The target is the pyrimidine monooxygenase RutA from Pseudomonadota, an enzyme that helps bacteria break down pyrimidines. The binder is a 77-residue helical minibinder. The site poses a mixed chemical problem: greasy aliphatic and aromatic side chains lie beside arginines, acids and exposed backbone, so a binder must bury hydrophobic surface without stranding charge. Every structure and every effect on binding below is a structure-prediction model's reasonable guess, not a measurement.

Target sequence: MSNSQAHAAPRIHPLMNDQKLKLGVFGMNCSNGLIISEAPTTFEMTWQQALQIVTKADQMGFEIALPLGRWRGFGGKTNFNGTSFETYTFAAAMAQATKNIGVFATSHVSTVHPVVAAKQAATIDHISGGRFGINLVMGWFRPEMEMFGGSMREHDLRYAYGDEWLDIVQRIWSTDEPFDHEGQFFQLKGVQGDPKPLQQRPCLINAGTSGAGMDFAAKNVDFAFASVDKVENIKKFMAVKDIARSKYHRNVGVCASALVIARDSEDEAHAVYQSILEHGDWVAAKNMMAVLGIESQSFNERLAKSQEKFVAGYGTNALIGTPRQIVEQLQVYSEQGLQGVVLYFLDYVKELDYFDQKIMPLLREAGLRH

Starting design, the first working design: MSETDEMIERVNNIFEKLEEDEDESEDESRERMQMAQELLMKLLEEEEETNDEDLYEKVEKLLDRFQFIKAQRMFMI

Folding the sequences together gives this model.
């Protein structure tokens, strides 16, 4: 039996607003952010800078502050992401420090017990006044998973594991009576958790863009986050909406992430991109490719060039140019069906301020923001 | 079909499985990713030796598609 407070109208997550192009900031909790380079002004993450970035994004009216889920670095001279803040505790601090922005944990389902995650999520939802969400990650980074003593056999069934994990979490949030759970991966007794979230369900997102990952997103999440490597591939990600509607009778939005390099002139913006590549940490980049099972034994210039997006964009299409050129590119993203973009930068603090001063007004003029 | 055409078809088949095989294991994924790269290296060497414009364009499309697959996989980590 729920108490009378459980019947109050649920809070609505900021990501559910009616903005034509939702905006966020991504990776501010990790050293280097998403740039695998020693280029001048590359983000040197500190707590003070992360706090400054998220509070600025909140003041700008952004809908989402999205941390990276990282447990170890990738080596190389940068030790890319070698220093990182844990995402549930980071989200809790950011919830208290902000007023309107959606705050997220990036949760590897294999590293956090679902009972713990459900309690943490409900707590942060209360701290934030209904602004908490979870980016669900099934995880294929074997060295991180092994730090937690996890079985690699469980990784072969990771979406089945993720489904059961999420079922437990959602049941804790929605049910007033203690329950037992006897599943494929979890055997639990007397499970319960209070308080309940202020939202009907905390916002869920996931990066499912292929096969079982896309089906998981279609089944479970409010927004799928796509890695857009080039504009003509954006339409491929819209399939998640069709699956959600036809198979699961749900609506799922689609957002992307992007590196933004905006300067007063096109030549200046491209020079920054070239500086990132010139100072690239190719040892760290190679170590990331090894996560996928790719062992680089020989050099080929065209293959190396095709991989430069990992150094300067984390595999995505970088948005490079003047403020007007950035808005034109974001207009194309919106026209192709993307409902939002989480942004990352070489120098988060200065470039987010530049974005506010030079790009936000143009987004309003273009009708992408109001 | 030619030896080059057979390699291109093998790469396309690998990419299809990487994008569509719902039962792909971690070991299968790693093997497929490595095999695709090895075949692409061979195709790149063949193009450089022959300067075949048609092959150059085909390899560009394969490199583009491989980049897409790598980007999706890294973003899910």
């Amino acid at each position: 039996m729920s108490n009378s407070q459980a019947h109050a109208a649920p809070r609505i997550h900021p990501l559910m607003n009616d903005q034509k192009l939702k905006l966020g900031v991504f990776g501010m909790n990790c050293s280097n952010g998403l740039i695998i380079s020693e280029a001048p002004t590359t983000f040197e993450m500190t707590w003070q800078q992360a706090l400054q970035i998220v509070t600025k994004a909140d003041q700008m009216g952004f809908e989402i502050a999205l941390p990276l889920g990282r447990w170890r670095g990738f080596g190389g001279k940068t030790n890319f992401n070698g220093t990182s803040f844990e995402t549930y505790t980071f989200a809790a601090a950011m919830a208290q420090a902000t007023k309107n922005i959606g705050v997220f944990a990036t949760s590897h389902v294999s590293t956090v017990h679902p009972v713990v995650a459900a309690k943490q999520a409900a707590t942060i939802d209360h701290i934030s006044g209904g602004r908490f969400g979870i980016n669900l990650v099934m995880g294929w980074f074997r060295p991180e998973m092994e730090m937690f003593g996890g079985s690699m056999r469980e990784h072969d069934l990771r979406y089945a594991y993720g489904d059961e994990w999420l079922d437990i979490v959602q049941r804790i949030w929605s049910t007033d009576e203690p329950f037992d759970h006897e599943g494929q991966f979890f055997q639990l007794k007397g499970v319960q958790g209070d308080p309940k979230p202020l939202q009907q369900r905390p916002c869920l997102i996931n990066a499912g863009t292929s096969g079982a990952g896309m089906d998981f997103a279609a089944k479970n999440v409010d927004f799928a986050f796509a890695s857009v490597d080039k504009v003509e591939n954006i339409k491929k990600f819209m399939a998640v909406k069709d699956i959600a509607r036809s198979k699961y009778h749900r609506n799922v939005g689609v957002c992307a992430s992007a590196l933004v390099i905006a300067r007063d002139s096109e030549d200046e913006a491209h020079a920054v991109y070239q500086s990132i590549l010139e100072h690239g940490d190719w040892v760290a980049a190679k170590n990331m490719m090894a996560v996928l099972g790719i062992e680089s034994q020989s050099f080929n210039e065209r293959l190396a060039k095709s991989q430069e997006k990992f150094v300067a964009g984390y595999g995505t299409n970088a948005l490079i140019g003047t403020p007007r050129q950035i808005v034109e590119q974001l207009q194309v993203y919106s026209e192709q069906g993307l409902q939002g973009v989480v942004l990352y930068f070489l120098d988060y603090v200065k470039e987010l301020d530049y974005f506010d001063q030079k790009i936000m007004p143009l987004l309003r003029e273009a009708g992408l923001r109001h | 079909m030619s030896e080059t055409d057979e390699m291109i078809e093998r790469v396309n088949n690998i990419f299809e499985k990487l994008e569509e095989d719902e039962d792909e294991s971690e070991d299968e994924s790693r093997e497929r990713m490595q095999m695709a790269q090895e075949l692409l290296m061979k195709l790149l060497e063949e193009e450089e030796e022959t300067n075949d414009e048609d092959l150059y364009e085909k390899v560009e499309k394969l490199l583009d598609r491989f980049q897409f697959i790598k980007a999706q996989r890294m973003f899910m980590i």

## Variant 1: positions 26 and 59

The replacements E to G at position 26 and V to L at position 59 together seem to do nothing for predicted binding. The working design stays as it is. On the binder's helix 2, E26 forms a salt bridge with target R142, and its backbone hydrogen-bonds to D156. G26 has no side chain to offer and keeps only slight contact with R142. On helix 3, residue 59 grazes target R302 as either valine or leucine. The lost salt bridge probably matters little here, perhaps because new contacts nearby, such as binder E22 against A212, compensate.

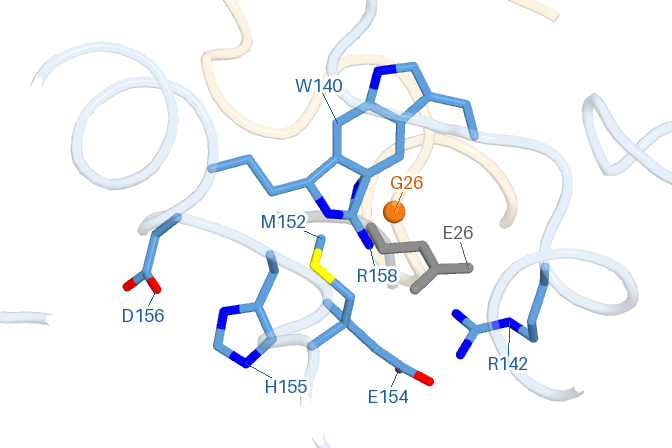
E to G at position 26, with the old side chain in gray, the new residue in orange and target residues including W140, R142, D156 and R158 in blue. Throughout, dashed lines are the polar contacts of just the one model drawn; some don't hold up in repeat predictions, and the text doesn't count them.

## Variant 2: positions 60 and 75

According to the structural model, E to K at position 60 with F to L at position 75 leaves binding about unaffected. The working design is kept. E60, on helix 3, pairs with target R302; K60 puts like charge there and retains only a glancing contact. In the C-terminal loop, F75 lies against F26, A207, F225, A226, S227 and S257. L75 is smaller and keeps just A207, A226 and S227. Binder D21 gains a salt bridge with R158, which may offset these losses.

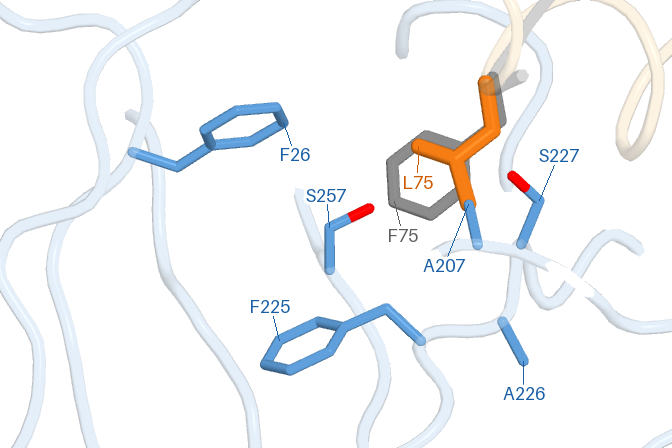
F to L at position 75, drawn with target residues F26, A207, F225, A226, S227 and S257.

## Variant 3: positions 25 and 75

Given S to K at position 25 and F to V at position 75, the variant is expected to fall short of the working design in binding the target. Neither replacement is carried forward. K25, just before helix 2, settles against target D156, which S25 hardly reaches. V75 keeps only A207 and S227 from the broad surface that F75 covers. Valine's smaller size may contribute, but the two replacements arrive together and cannot be separated.

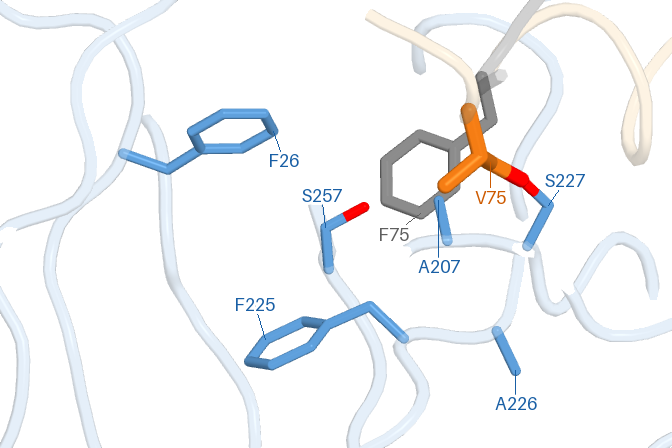
F to V at position 75, drawn with target residues F26, A207, F225, A226, S227 and S257.

## Variant 4: positions 30, 44 and 60

R to Y at position 30, L to M at position 44 and E to H at position 60 are together predicted to leave binding about unchanged. The working design remains. On helix 2, the R30 side chain hydrogen-bonds to the backbone of target A290 and V291 and rests on G293. Y30 gives up those backbone bonds but still covers G293 and hydrogen-bonds to E295. M44 holds N300 and R302 and adds L303, while H60 loses the salt bridge to R302. Tyrosine is probably tolerated because it is uncharged and can still hydrogen-bond.

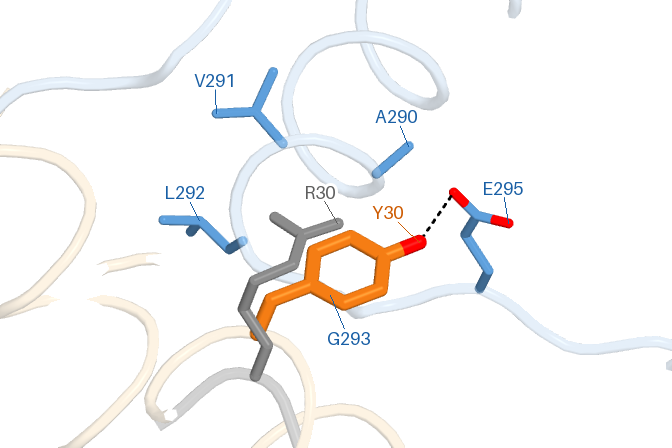
R to Y at position 30, drawn with target residues A290, V291, L292, G293 and E295.

## Variant 5: position 76

The M to E replacement at position 76 seems to do nothing, as far as the model can predict. The working design is unchanged. M76, in the C-terminal loop, rests on target Y159. E76 makes only light contact with Y159, V137, G139, W140 and S210. The swap trades a greasy side chain for a charged one, yet the prediction hardly moves, perhaps because M76 buries little in this pose.

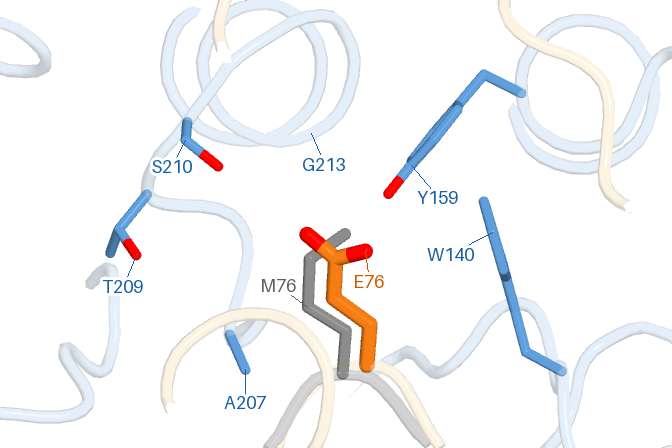
M to E at position 76, drawn with target residues W140, Y159, A207, T209, S210 and G213.

## Variant 6: positions 44 and 75

According to the structural model, L to F at position 44 with F to G at position 75 leaves binding about unaffected, and the working design stands. On helix 2, F44 keeps N300 and R302 and adds target L303. G75 strips the loop of its aromatic ring and leaves only faint contact with A207 and S227. The larger ring at position 44 may pay for part of that loss, though the pair does not show how much.

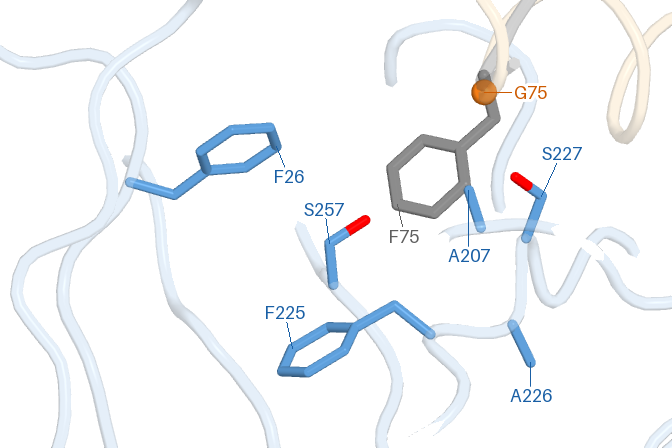
F to G at position 75, drawn with target residues F26, A207, F225, A226, S227 and S257.

## Variant 7: position 33

Given M to R at position 33, the variant is expected to fall short of the working design in binding the target. M33 stays. On helix 2 it lies against target L292 and I294. R33 still touches both and even gains a hydrogen bond to the backbone of L292, but the salt bridge between binder E26 and R142 disappears. The likely cost is a positive charge set among aliphatic side chains.

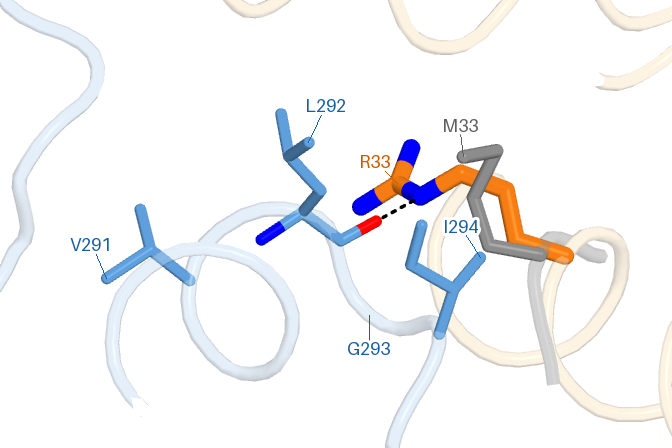
M to R at position 33, drawn with target residues V291, L292, G293 and I294.

## Variant 8: positions 60, 67 and 77

E to Q at position 60, Q to Y at position 67 and I to V at position 77 are together predicted to weaken binding to the target. None is kept. Q60 replaces the salt bridge to R302 with a hydrogen bond. Y67, on helix 3, exchanges F310 for I294, L303 and Q307. In the C-terminal loop, I77 leaves F141 and V291, and V77 meets V137 and W140 instead. The whole binder shifts on the target, so the contacts do not assign the loss to any one replacement.

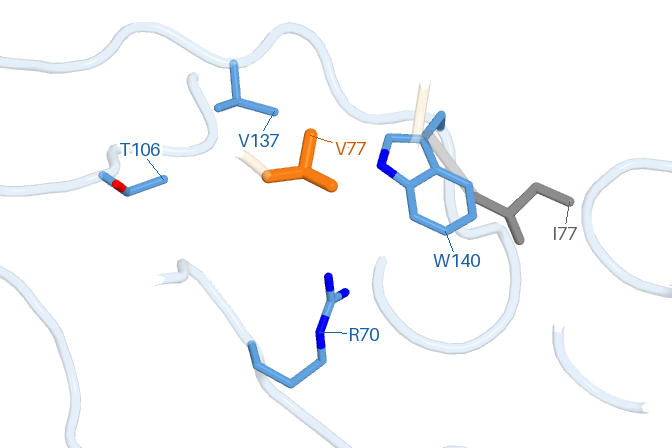
I to V at position 77, with the old binder laid onto the new pose and target residues R70, T106, V137 and W140 drawn.

## Variant 9: position 30

The R to D replacement at position 30 seems to hurt badly, by the model's prediction. R30 is retained. Its side chain bonds to the backbone of target A290 and V291, near E295. With D30, the model no longer settles on a placement for the binder. The reversed charge is a plausible cause: an acid near E295 invites repulsion, which the uncharged Y30 avoids.

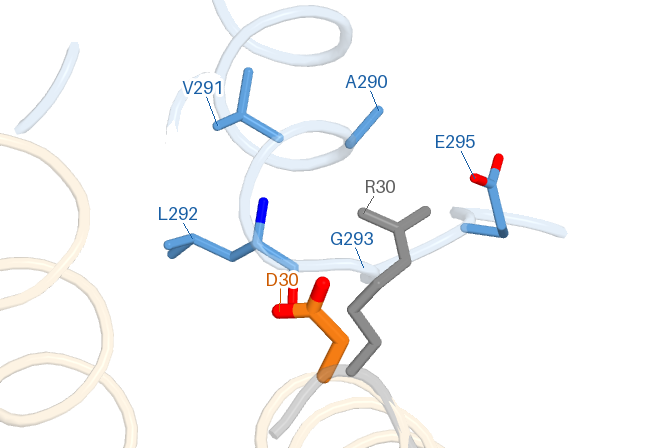
R to D at position 30, with the variant laid onto the earlier design's pose and target residues A290, V291, L292, G293 and E295 drawn.

## Variant 10: positions 63 and 74

According to the structural model, L to M at position 63 with M to F at position 74 increases binding to the target. Both replacements enter the working design. On helix 3, L63 touches target L303, and M63 reaches R302 as well. M74 sits on M288, L292 and F310; F74 keeps these and adds I36, M289 and Y314. An aromatic ring plausibly suits this greasy, partly aromatic pocket, though the two replacements are not tested apart.

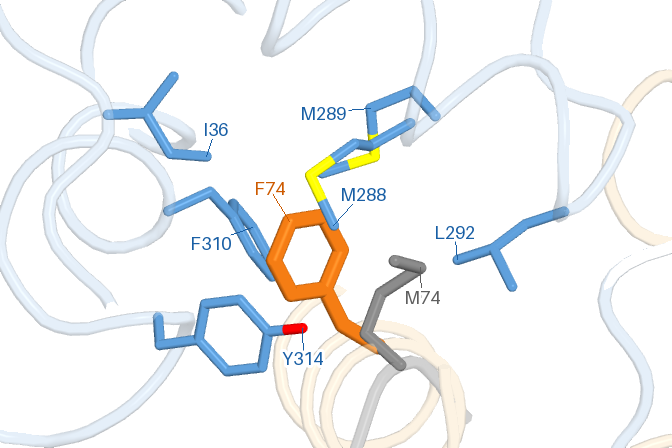
M to F at position 74, drawn with target residues I36, M288, M289, L292, F310 and Y314.

## Variant 11: position 77

Given I to M at position 77, the variant is expected to surpass the working design in binding the target, and M77 is carried forward. In the C-terminal loop, I77 touches target F74, F141, V291 and L292, with a backbone hydrogen bond to R70. M77 keeps F141, gains W140, and its backbone bonds to H108 instead. Methionine's longer, flexible side chain probably suits the aromatic surface.

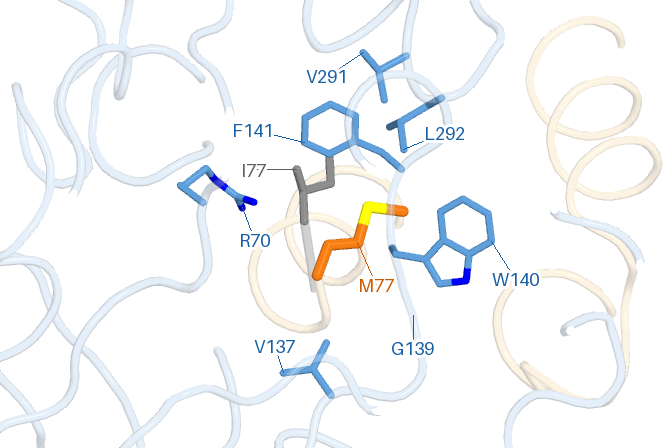
I to M at position 77, drawn with target residues R70, V137, G139, W140, F141, V291 and L292.

## Variant 12: positions 20 and 71

E to D at position 20 and A to W at position 71 are together predicted to weaken binding severely. Both are dropped. E20, on helix 1, pairs backbone to backbone with target A212, and A71, on helix 3, rests on Y314. The model finds no dependable placement for the variant. Tryptophan's bulk where alanine fits closely is the likelier cause, but the pair leaves this unproven.

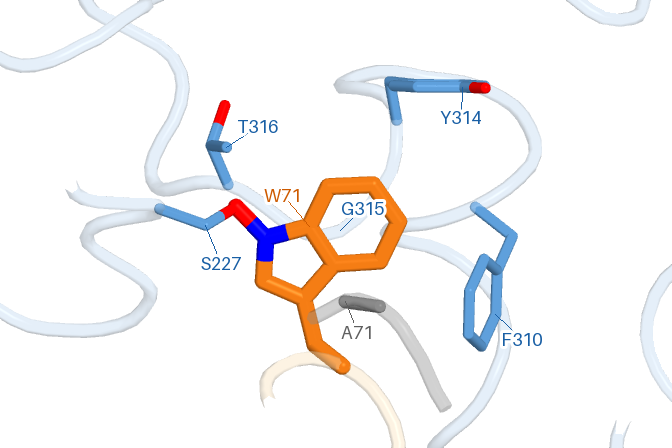
A to W at position 71, drawn with target residues S227, F310, Y314, G315 and T316.

## Variant 13: positions 47 and 75

The replacements E to S at position 47 and F to V at position 75 together seem to hurt badly in the computed ranking. The working design keeps E47 and F75. E47, on helix 2, forms a salt bridge with target R302, while F75 covers F26, L34, S227, Y314 and T316. The variant loses any reliable pose, leaving no new contacts to compare. Since L75 and G75 both pass in other combinations, lost bulk alone does not explain the result.

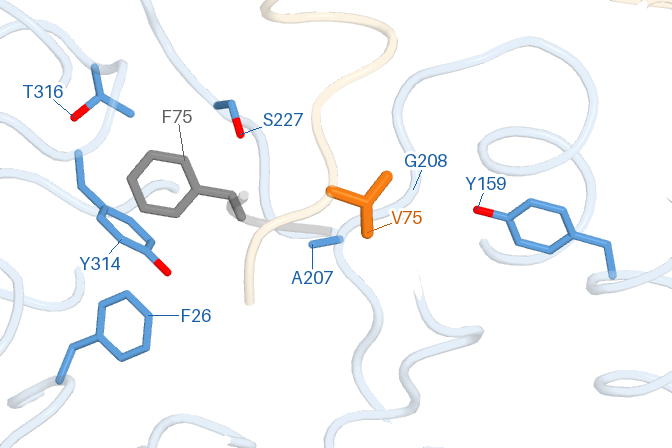
F to V at position 75, drawn with target residues F26, Y159, A207, G208, S227, Y314 and T316.

## Variant 14: positions 37, 67 and 70

According to the structural model, Q to N at position 37, Q to N at position 67 and K to I at position 70 together increase binding to the target. All three join the working design. N37, on helix 2, still rests on I294. On helix 3, N67 keeps its bond to S306 and adds Q307 and the backbone of S306. I70 holds L292 and I294 and gains F310. Trading a charged lysine for a greasy isoleucine plausibly suits these neighbors, but the credit is shared.

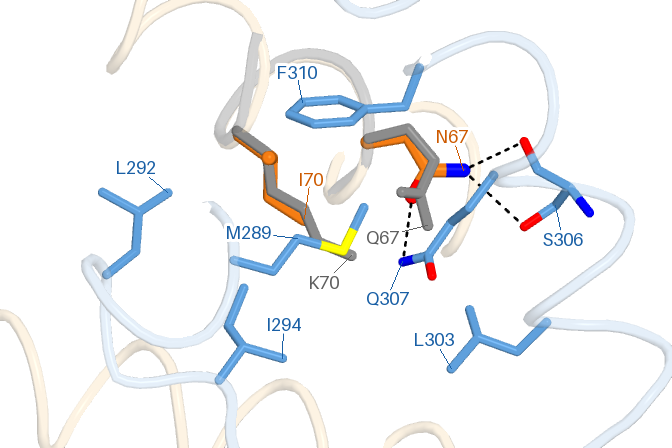
K to I at position 70 and Q to N at position 67, drawn with target residues M289, L292, I294, L303, S306, Q307 and F310.

## Variant 15: positions 41, 47 and 60

Given M to L at position 41, E to A at position 47 and E to D at position 60, the variant is expected to roughly equal the working design in binding the target. The working design is left alone. On helix 2, M41 spans S298, F299, N300 and L303; L41 keeps only L303. A47 drops the salt bridge to R302, while D60, on helix 3, preserves its own. That remaining charge pair may help cover the loss.

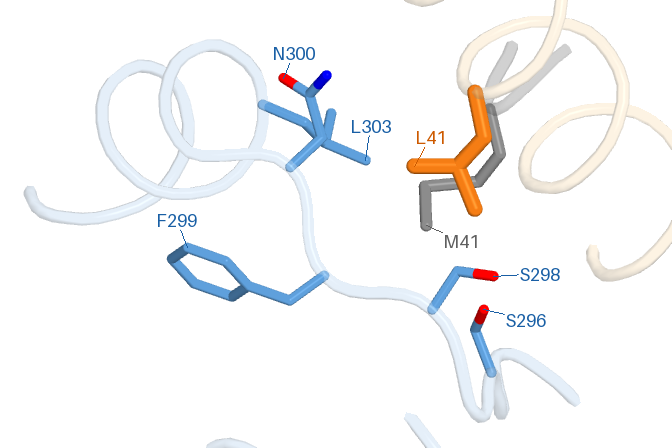
M to L at position 41, drawn with target residues S296, S298, F299, N300 and L303.

## The final design

The best design overall is the working design set by variant 14, predicted to bind far better than the start. It carries N37, M63, N67, I70, F74 and M77.

Final design: MSETDEMIERVNNIFEKLEEDEDESEDESRERMQMANELLMKLLEEEEETNDEDLYEKVEKLMDRFNFIIAQRFFMM

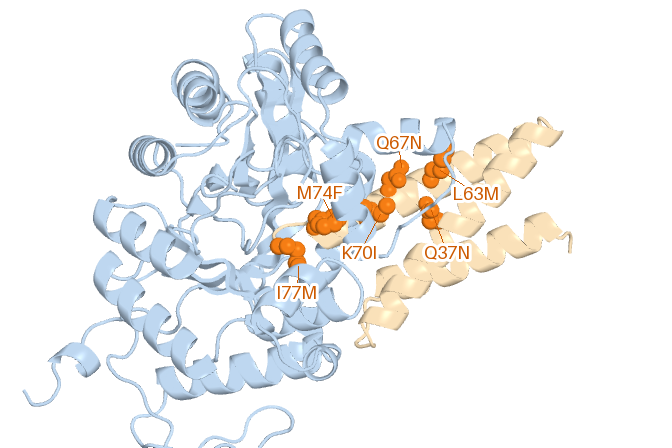
The whole final complex, with the target in pale blue, the binder in pale orange and the side chains that differ from the start as orange spheres.

## What this target wants from a binder

The predictions favor a greasy core on helix 3 and the C-terminal loop. Position 77 has the clearest support: methionine against W140 and F141 improves the design on its own. Phenylalanine at position 74, facing M288, L292, F310 and Y314, and isoleucine at position 70, facing L292, I294 and F310, look favorable, but each arrives with other replacements. The same caution covers methionine at position 63 and asparagine at positions 37 and 67.

On helix 2, position 33 wants an uncharged, greasy side chain against L292 and I294. Position 30 suits arginine, tolerates tyrosine in company, and should not carry an acid near E295. Position 60 accepts several side chains, so its salt bridge to R302 seems dispensable. Position 75 is less clear: leucine and glycine pass, while valine appears in two losing combinations. Tryptophan at position 71 is best avoided, though its failure comes alongside another replacement.